The target is a phosphopantetheine-binding protein from a species of Caulobacter.

Target sequence: MSAQAMVKQDGGQDSVRRVLALVDAMLARKQRPAAAPDGDLREAGLSSLDTVNLMLAVEGEFDLFLPQDEMTPENFRSAEAIARLVERVA

Starting minibinder sequence: SDIEKMIYELVARTFNFILEFIILFGDPDVDIEEAEGVMRKAEKRYGKAIRKIIKKKNPDDDDLEDEIDYYKKKLKKLTKKELKEIEKYLEKKQ

Predicted structure:
């Protein structure tokens, strides 16, 4: 816990893991399998409005507000894409 | 105020993101009740952010509820306005 809190901003793999946790919680509620890090989230079963809900969850998880011009369907295509976006903003 | 500007920006971002999916992808499952649900979730999260920011600015003050309520009311009004705009777009799709 404490070590992770001290270094929580250190890697893209940590960001991907945290985003995947949010994604997989949503997919589990829809009774869908866990997503691959590079997997297309719409193909995994997330609707358009699920993606907007995911954006809100990501902002809460990383305690940030995404710039409007970065909030695009392309940037939310996969957990890795979202993690890259978070790393750019953070 | 800076908080008021933040409220406008946060609500506008969420509104534009929803519109992008309605307009760009033509998602047949988007309706006003689903859009309302998402905007209400956004309102709730932004209300928590408002509270956090106000308390951070005034760490020694234990009674900030009037100021927090003032900005949450502005957030609620703007959210309602944007939902009416979403409804207008959805009616035009038909």
């Amino acid at each position: 816990m404490s070590a992770q809190a001290m270094v929580k901003q250190d890697g893209g793999q940590d960001s991907v893991r945290r985003v995947l946790a949010l994604v997989d919680a949503m997919l589990a509620r829809k009774q869908r399998p866990a997503a691959a890090p590079d997997g297309d989230l719409r193909e995994a079963g997330l609707s358009s409005l699920d993606t907007v809900n995911l954006m809100l969850a990501v902002e809460g998880e990383f305690d940030l507000f995404l710039p409007q011009d970065e909030m695009t369907p392309e940037n939310f295509r996969s957990a890795e894409a979202i993690a890259r976006l978070v790393e750019r903003v953070a | 105020s800076d908080i008021e500007k933040m409220i406008y920006e946060l609500v506008a971002r969420t509104f534009n993101f929803i519109l992008e999916f309605i307009i760009l992808f033509g998602d047949p499952d988007v309706d006003i009740e689903e859009a309302e649900g998402v905007m209400r979730k956004a309102e709730k999260r932004y209300g928590k952010a408002i509270r956090k920011i106000i308390k951070k600015k005034n760490p020694d003050d234990d009674d900030l509820e009037d100021e927090i309520d003032y900005y949450k009311k502005k957030l609620k009004k703007l959210t309602k306005k944007e939902l009416k705009e979403i409804e207008k777009y959805l009616e035009k799709k038909q």

Every structure and effect described here comes from computational prediction, not measurement.

The first mutant carries K41W, in helix 2 of the binder, where the lysine only grazes target N53 and L56. With the starting design as reference, predicted affinity decreases. The mutant cannot be placed on the target with confidence, so no contacts explain the loss, though an indole may be too bulky for this spot.

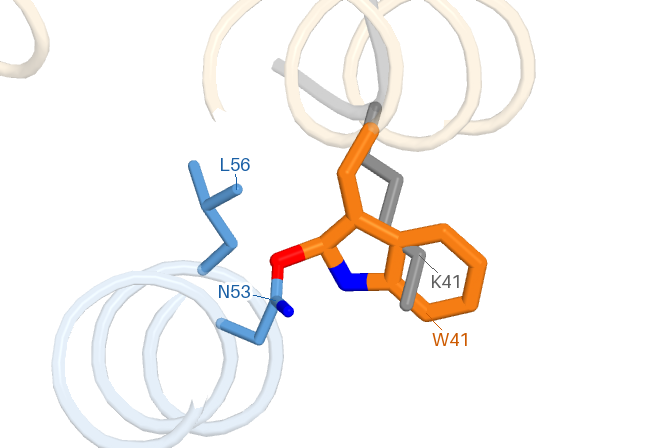
Binder swap K41W beside target N53 and L56, with the old side chain in gray, the new one in orange and target residues in blue. In every panel, a dashed line is a polar contact in that particular model; the discussion ignores those that don't recur across predictions.

V38E replaces a helix 2 valine that rests against target L49 and V52. Given this swap, the mutant is expected to fall far short of the parent sequence in binding. No reliable bound arrangement emerges. A carboxylate here would probably have to shed water against two aliphatic side chains that offer no hydrogen bonds in return.

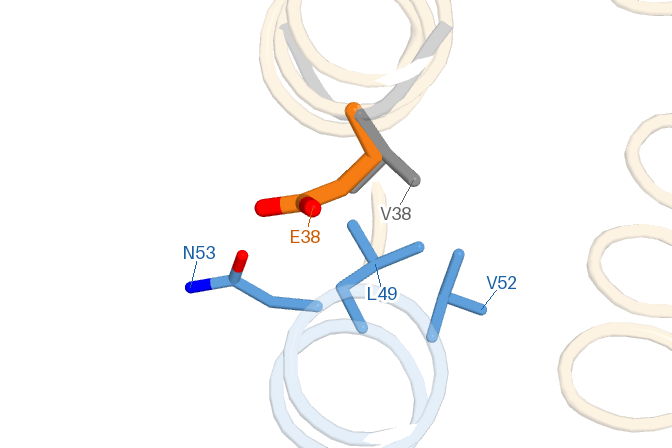
Binder swap V38E with target L49, V52 and N53.

A35L enlarges a helix 2 alanine that scarcely reaches target L49. Computed against the parent sequence, the outcome is positive for binding, and the swap is carried forward. Binder L35 now packs against target L49, while binder I18 and V30 lose touch with it and binder E34 comes near the like charge of target D50. The new leucine pairing appears to outweigh these costs.

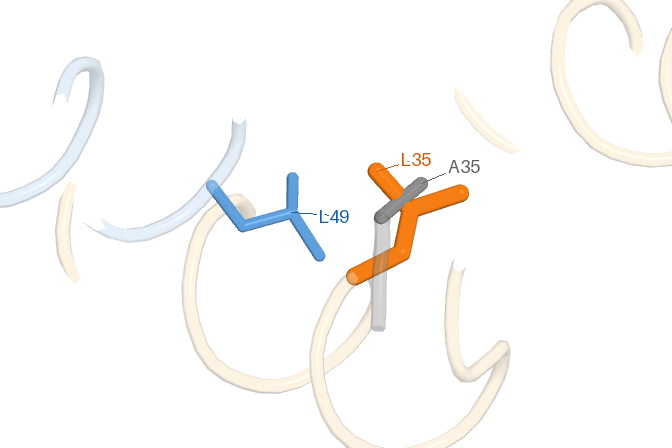
Binder swap A35L next to target L49.

R13W alters a helix 1 arginine that forms a salt bridge with target E59, hydrogen-bonds to the backbone of target L66, and lies against target F65, Q68 and M71. Predicted binding suffers greatly. The tryptophan touches target M55, Q68 and M71 but makes neither polar link, and binder F25 leaves target P73. Nonpolar bulk seems a poor substitute for the charge and hydrogen bonding of a guanidinium group.

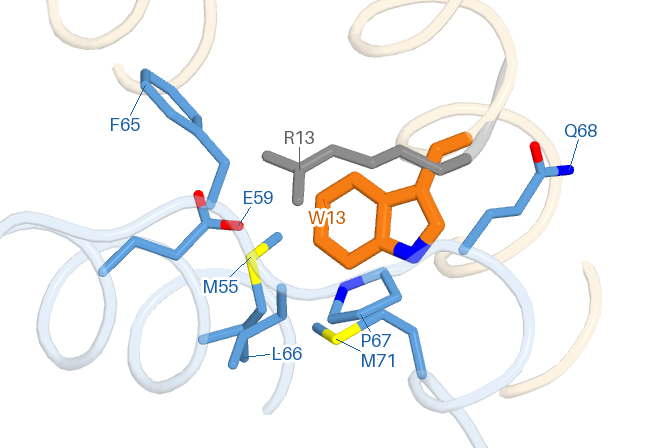
Binder swap R13W among target M55, E59, F65, L66, Q68 and M71.

R13Q puts a neutral amide in place of the same arginine, the partner of target E59 and L66. Modelled affinity decreases relative to the parent sequence. Glutamine stays against target Q68 and M71, but the salt bridge and backbone hydrogen bond are absent. Polarity alone is apparently insufficient in a shorter, uncharged side chain.

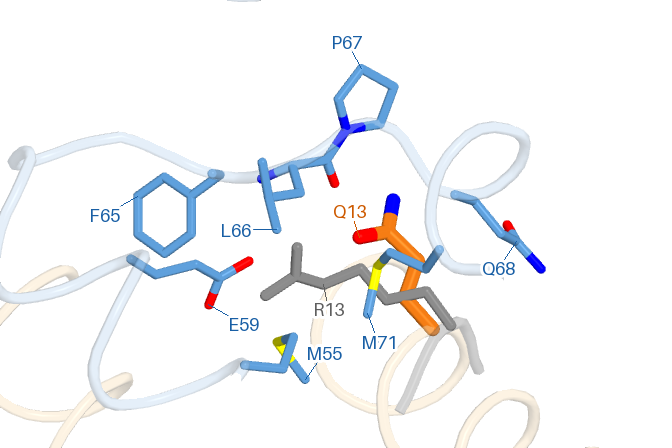
Binder swap R13Q among target E59, F65, L66, Q68 and M71.

R13Y exchanges that arginine, with its links to target E59 and L66, for a phenol. The mutant is expected to bind far less well than the parent sequence. Tyrosine hydrogen-bonds to target Q68 and touches target M71, while binder E20 loses target P73. All three replacements give up the same two polar links, which suggests that these account for much of the arginine's value.

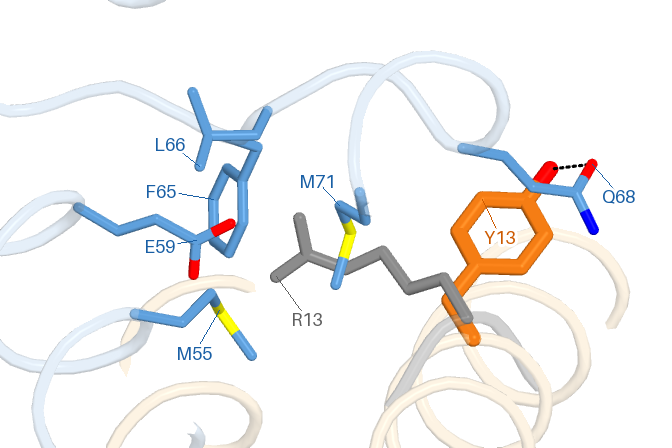
Binder swap R13Y among target E59, F65, L66, Q68 and M71.

L35R changes the helix 2 leucine that sits against target L49. The computed outcome is strongly negative for binding, and the mutant has no dependable placement on the target. With leucine ahead of alanine and arginine far behind leucine, the position seems to reward added size when it is nonpolar. The parent sequence keeps L35.

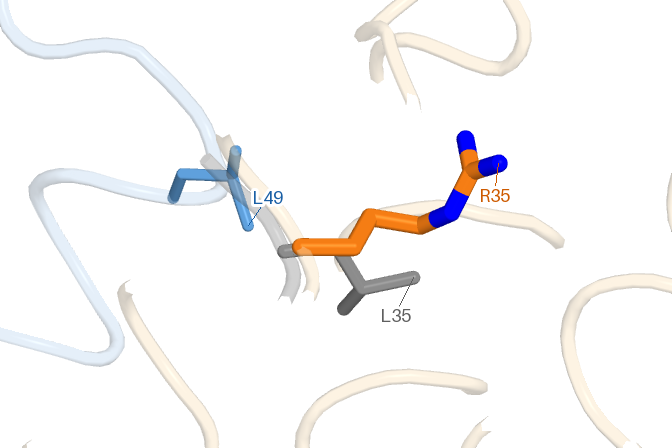
Binder swap L35R next to target L49.

F17T removes a helix 1 ring that contacts target T51, V52, M55, M71 and F76. Predicted binding is essentially unaffected, and the swap is not retained. Of those partners, threonine keeps only M71, but binder F21 gains target M71 and binder F25 gains target S47 and S48. The neighbouring rings may compensate for the missing one.

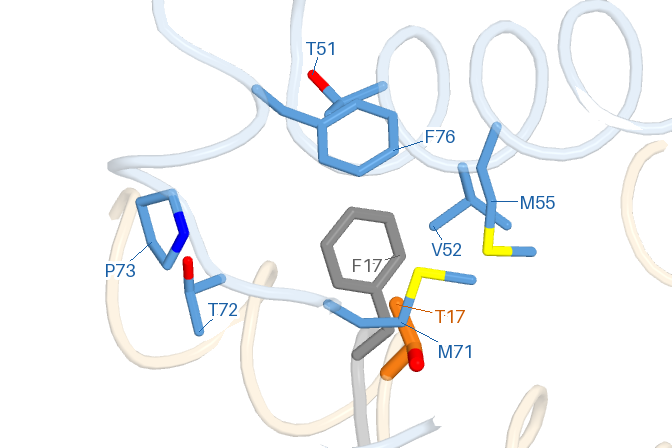
Binder swap F17T with target T51, V52, M55, M71 and F76.

F25L, further along helix 1, replaces a phenylalanine that leans on target P73. Predicted affinity stays at about the level of the parent sequence, which keeps F25. Leucine meets the same proline, so this contact probably does not depend on an aromatic ring.

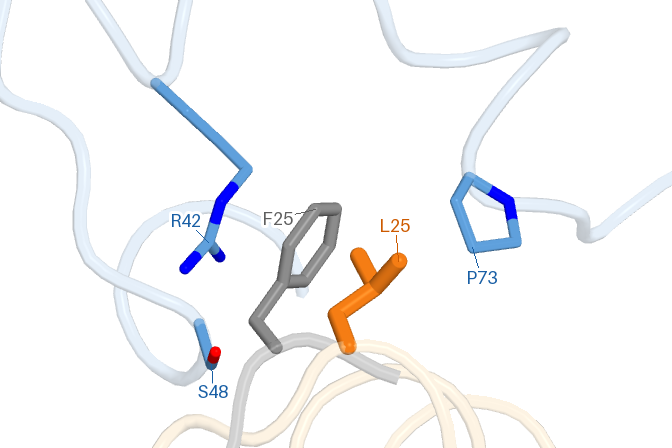
Binder swap F25L with target R42, S48 and P73.

F21L makes the same exchange one turn earlier, where the ring touches target T51 and P73. This mutant is expected to surpass the parent sequence in binding, and it becomes the new parent. Leucine keeps both contacts and adds target S48, through packing and a hydrogen bond from its own backbone. Binder V30 also regains target L49. The smaller side chain may let the helix settle closer to the serine.

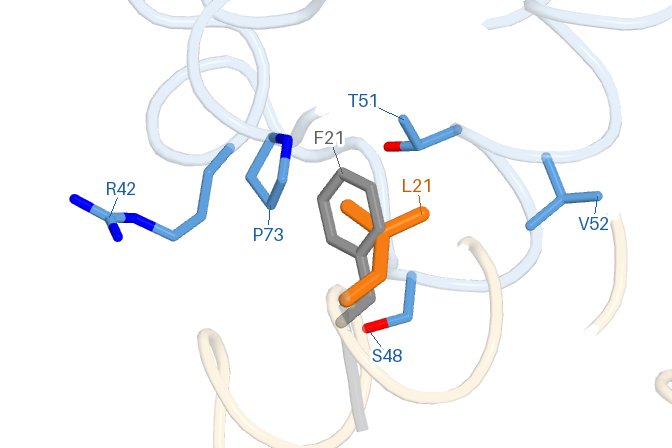
Binder swap F21L with target S48, T51 and P73.

L10I substitutes an isomer for the helix 1 leucine that lies against target F65. Modelled binding suffers. Isoleucine still touches that ring, and binder D27 even gains a salt bridge with target R42, so the contacts do not explain the decline. Branching next to the backbone may suit this helical position less well.

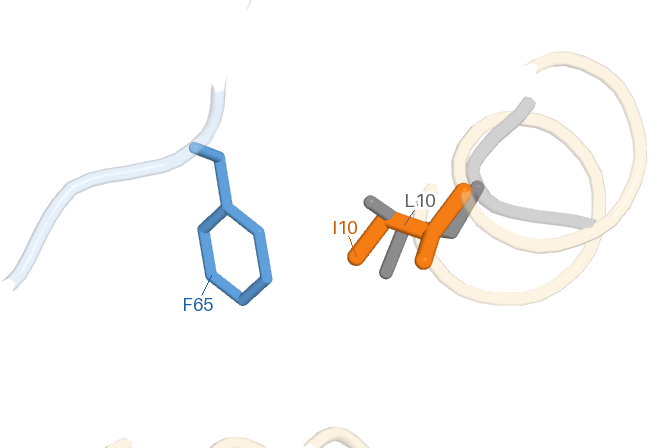
Binder swap L10I next to target F65.

F17I revisits the helix 1 phenylalanine, which now touches target T51, V52, M55, M71, T72 and F76. Predicted affinity falls below that of the parent sequence. Isoleucine reaches only target M55, Q68 and M71; binder E20 and L21 lose target P73, and binder R13 loses target M71. Threonine was tolerated here, so size alone is an unlikely cause. That earlier mutant still had binder F21, however, and the ring at 17 may matter more once its aromatic neighbour is gone.

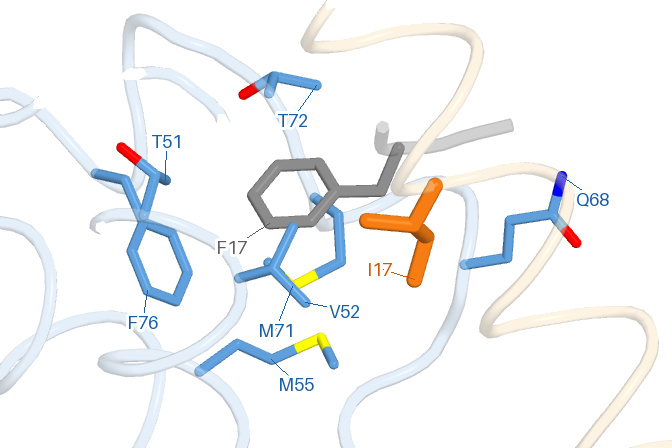
Binder swap F17I with target T51, V52, M55, Q68, M71, T72 and F76.

I18R introduces a long cation in helix 1, where isoleucine contacts target V52. The mutant is expected to fall well short of the parent sequence in binding. Its position on the target is uncertain, but a plausible cause is the burial of a charge against the nonpolar face of a target helix.

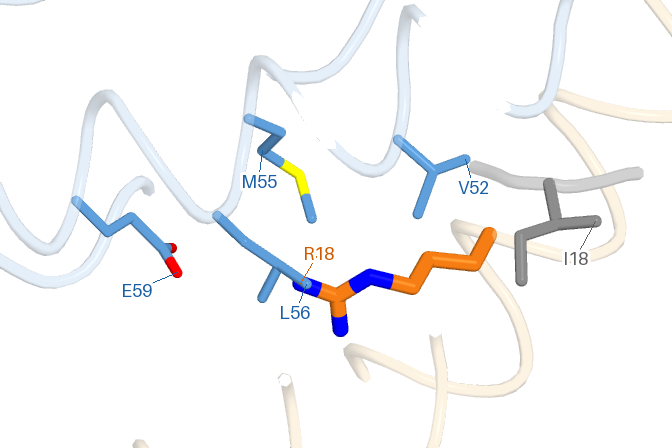
Binder swap I18R with target V52, M55, L56 and E59.

A42I adds bulk to a helix 2 alanine that touches target L56. The computed outcome is about flat for binding, and alanine stays. Isoleucine meets the same leucine; elsewhere, binder F25 gains target R42 and S47 while binder F17 loses target T51 and V52. These shifts may roughly cancel.

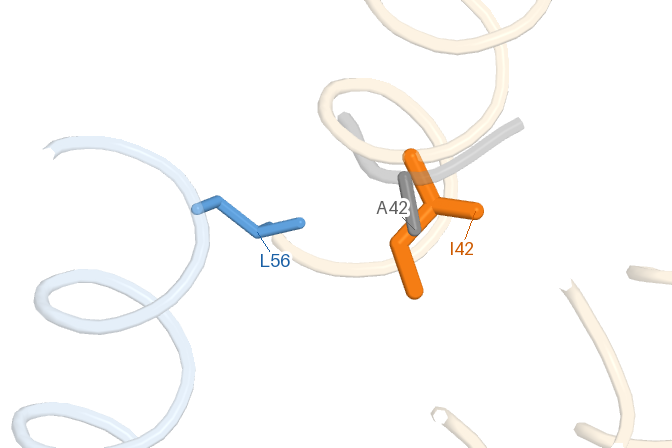
Binder swap A42I next to target L56.

Y46D trades a helix 2 tyrosine, in contact with target F65, for a short acid. Predicted binding is little changed, and the parent sequence keeps Y46. Aspartate finds no lasting partner on the target. The tyrosine contact seems dispensable, perhaps because binder L10 and A49 also cover that ring.

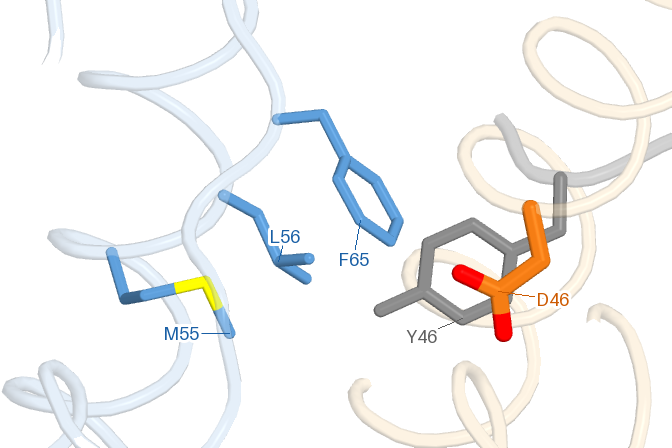
Binder swap Y46D with target M55, L56 and F65.

L10M places a flexible thioether where the helix 1 leucine meets target F65. Modelled affinity decreases against the parent sequence. Methionine keeps the contact, while binder R13 gains that same ring and binder A49 loses it. This reshuffling offers no clear explanation, though methionine may pay more to hold a single conformation.

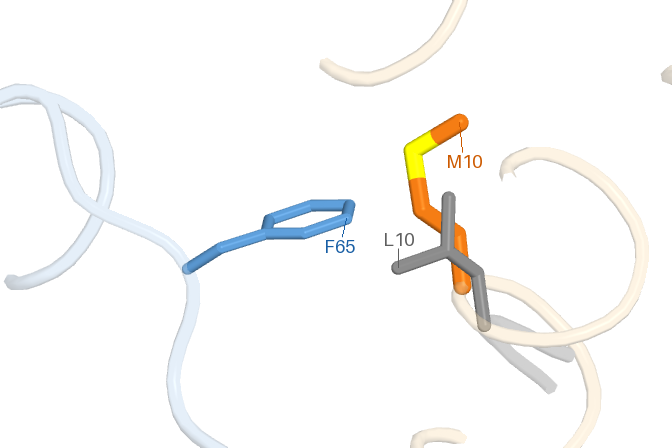
Binder swap L10M next to target F65.

L10K gives a positive charge to the same position beside target F65. The mutant is expected to outdo the parent sequence in binding, and the swap is carried forward. Lysine lies along target F65 and M71, forms a salt bridge with target E59 and hydrogen-bonds to the backbone of target L66. Binder R13 gives up those two polar links and bonds to the backbone of target M71 instead, while binder M6 and E9 gain target F65 and Q68, respectively. Lysine probably succeeds where isoleucine and methionine do not because its hydrocarbon stem preserves the packing while its charged tip reaches polar partners.

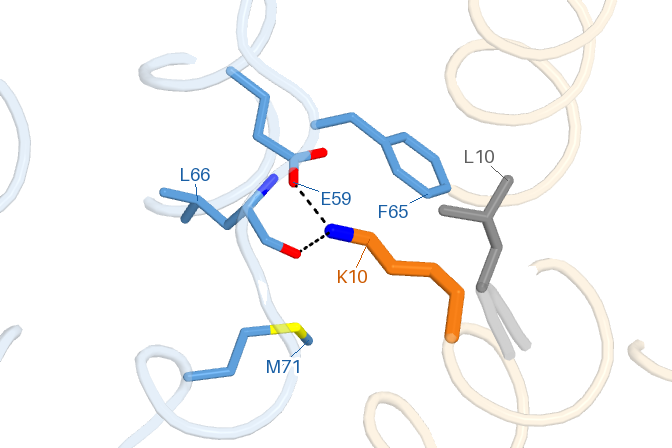
Binder swap L10K among target E59, F65, L66 and M71.

A49L enlarges the binder's helix 2 alanine that adjoins target F65. Computed against the parent sequence, the outcome is negative for binding. Leucine still touches the ring, but binder K10 loses its salt bridge with target E59, which pairs with binder R45 instead. Binder M6 and E9 also lose their new contacts. The extra bulk seems to disturb how helix 1 sits on the target.

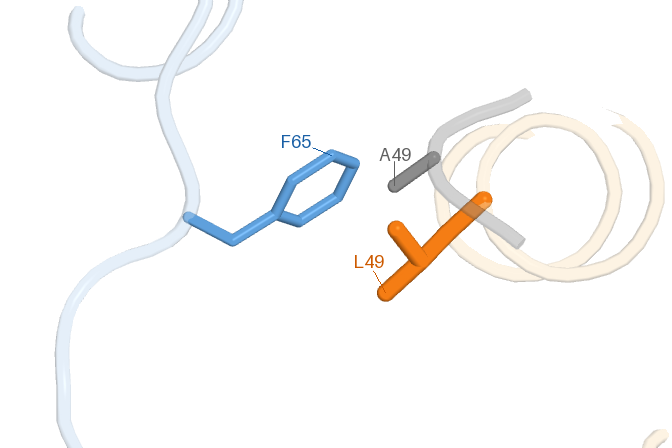
Binder swap A49L next to target F65.

D31E lengthens an aspartate in the loop between binder helices 1 and 2, where it only brushes target L49. Predicted binding suffers severely. Glutamate makes no persistent contact with the target, so the interface does not account for the loss. Aspartate often stabilizes turns and caps helices, and the added methylene might upset such a role.

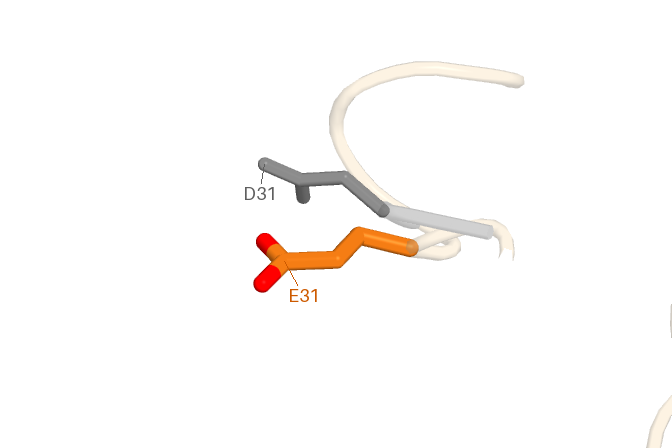
Binder swap D31E, with no target residue near enough to be drawn.

The best design overall combines A35L, F21L and L10K, and is predicted to bind far better than the starting design.

Final sequence: SDIEKMIYEKVARTFNFILELIILFGDPDVDIEELEGVMRKAEKRYGKAIRKIIKKKNPDDDDLEDEIDYYKKKLKKLTKKELKEIEKYLEKKQ

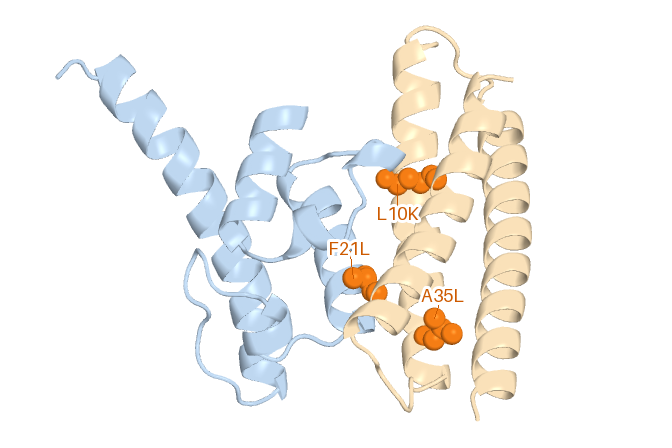
The whole final complex, with the target in pale blue, the binder in pale orange and the side chains that differ from the start as orange spheres.

The predictions favor a binder that covers target L49 and V52 with aliphatic side chains, supplied here by binder I18, L35 and V38. Beside target E59 and the backbone of target L66, they favor long, positively charged side chains: lysine at binder position 10 and arginine at 13, although the arginine was only varied before the lysine arrived. Near target S48, T51 and P73, leucine is preferred to phenylalanine at binder position 21, and with that leucine present, phenylalanine is preferred to isoleucine at 17. Binder positions 25, 42 and 46 each tolerate the one alternative tried.

The changes to avoid, by the same predictions, are charges at binder positions 18, 35 and 38, neutral replacements for R13, isoleucine or methionine at 10, and added bulk at 41 or 49. The binder's loop residue D31 is also best kept, even though it hardly meets the target.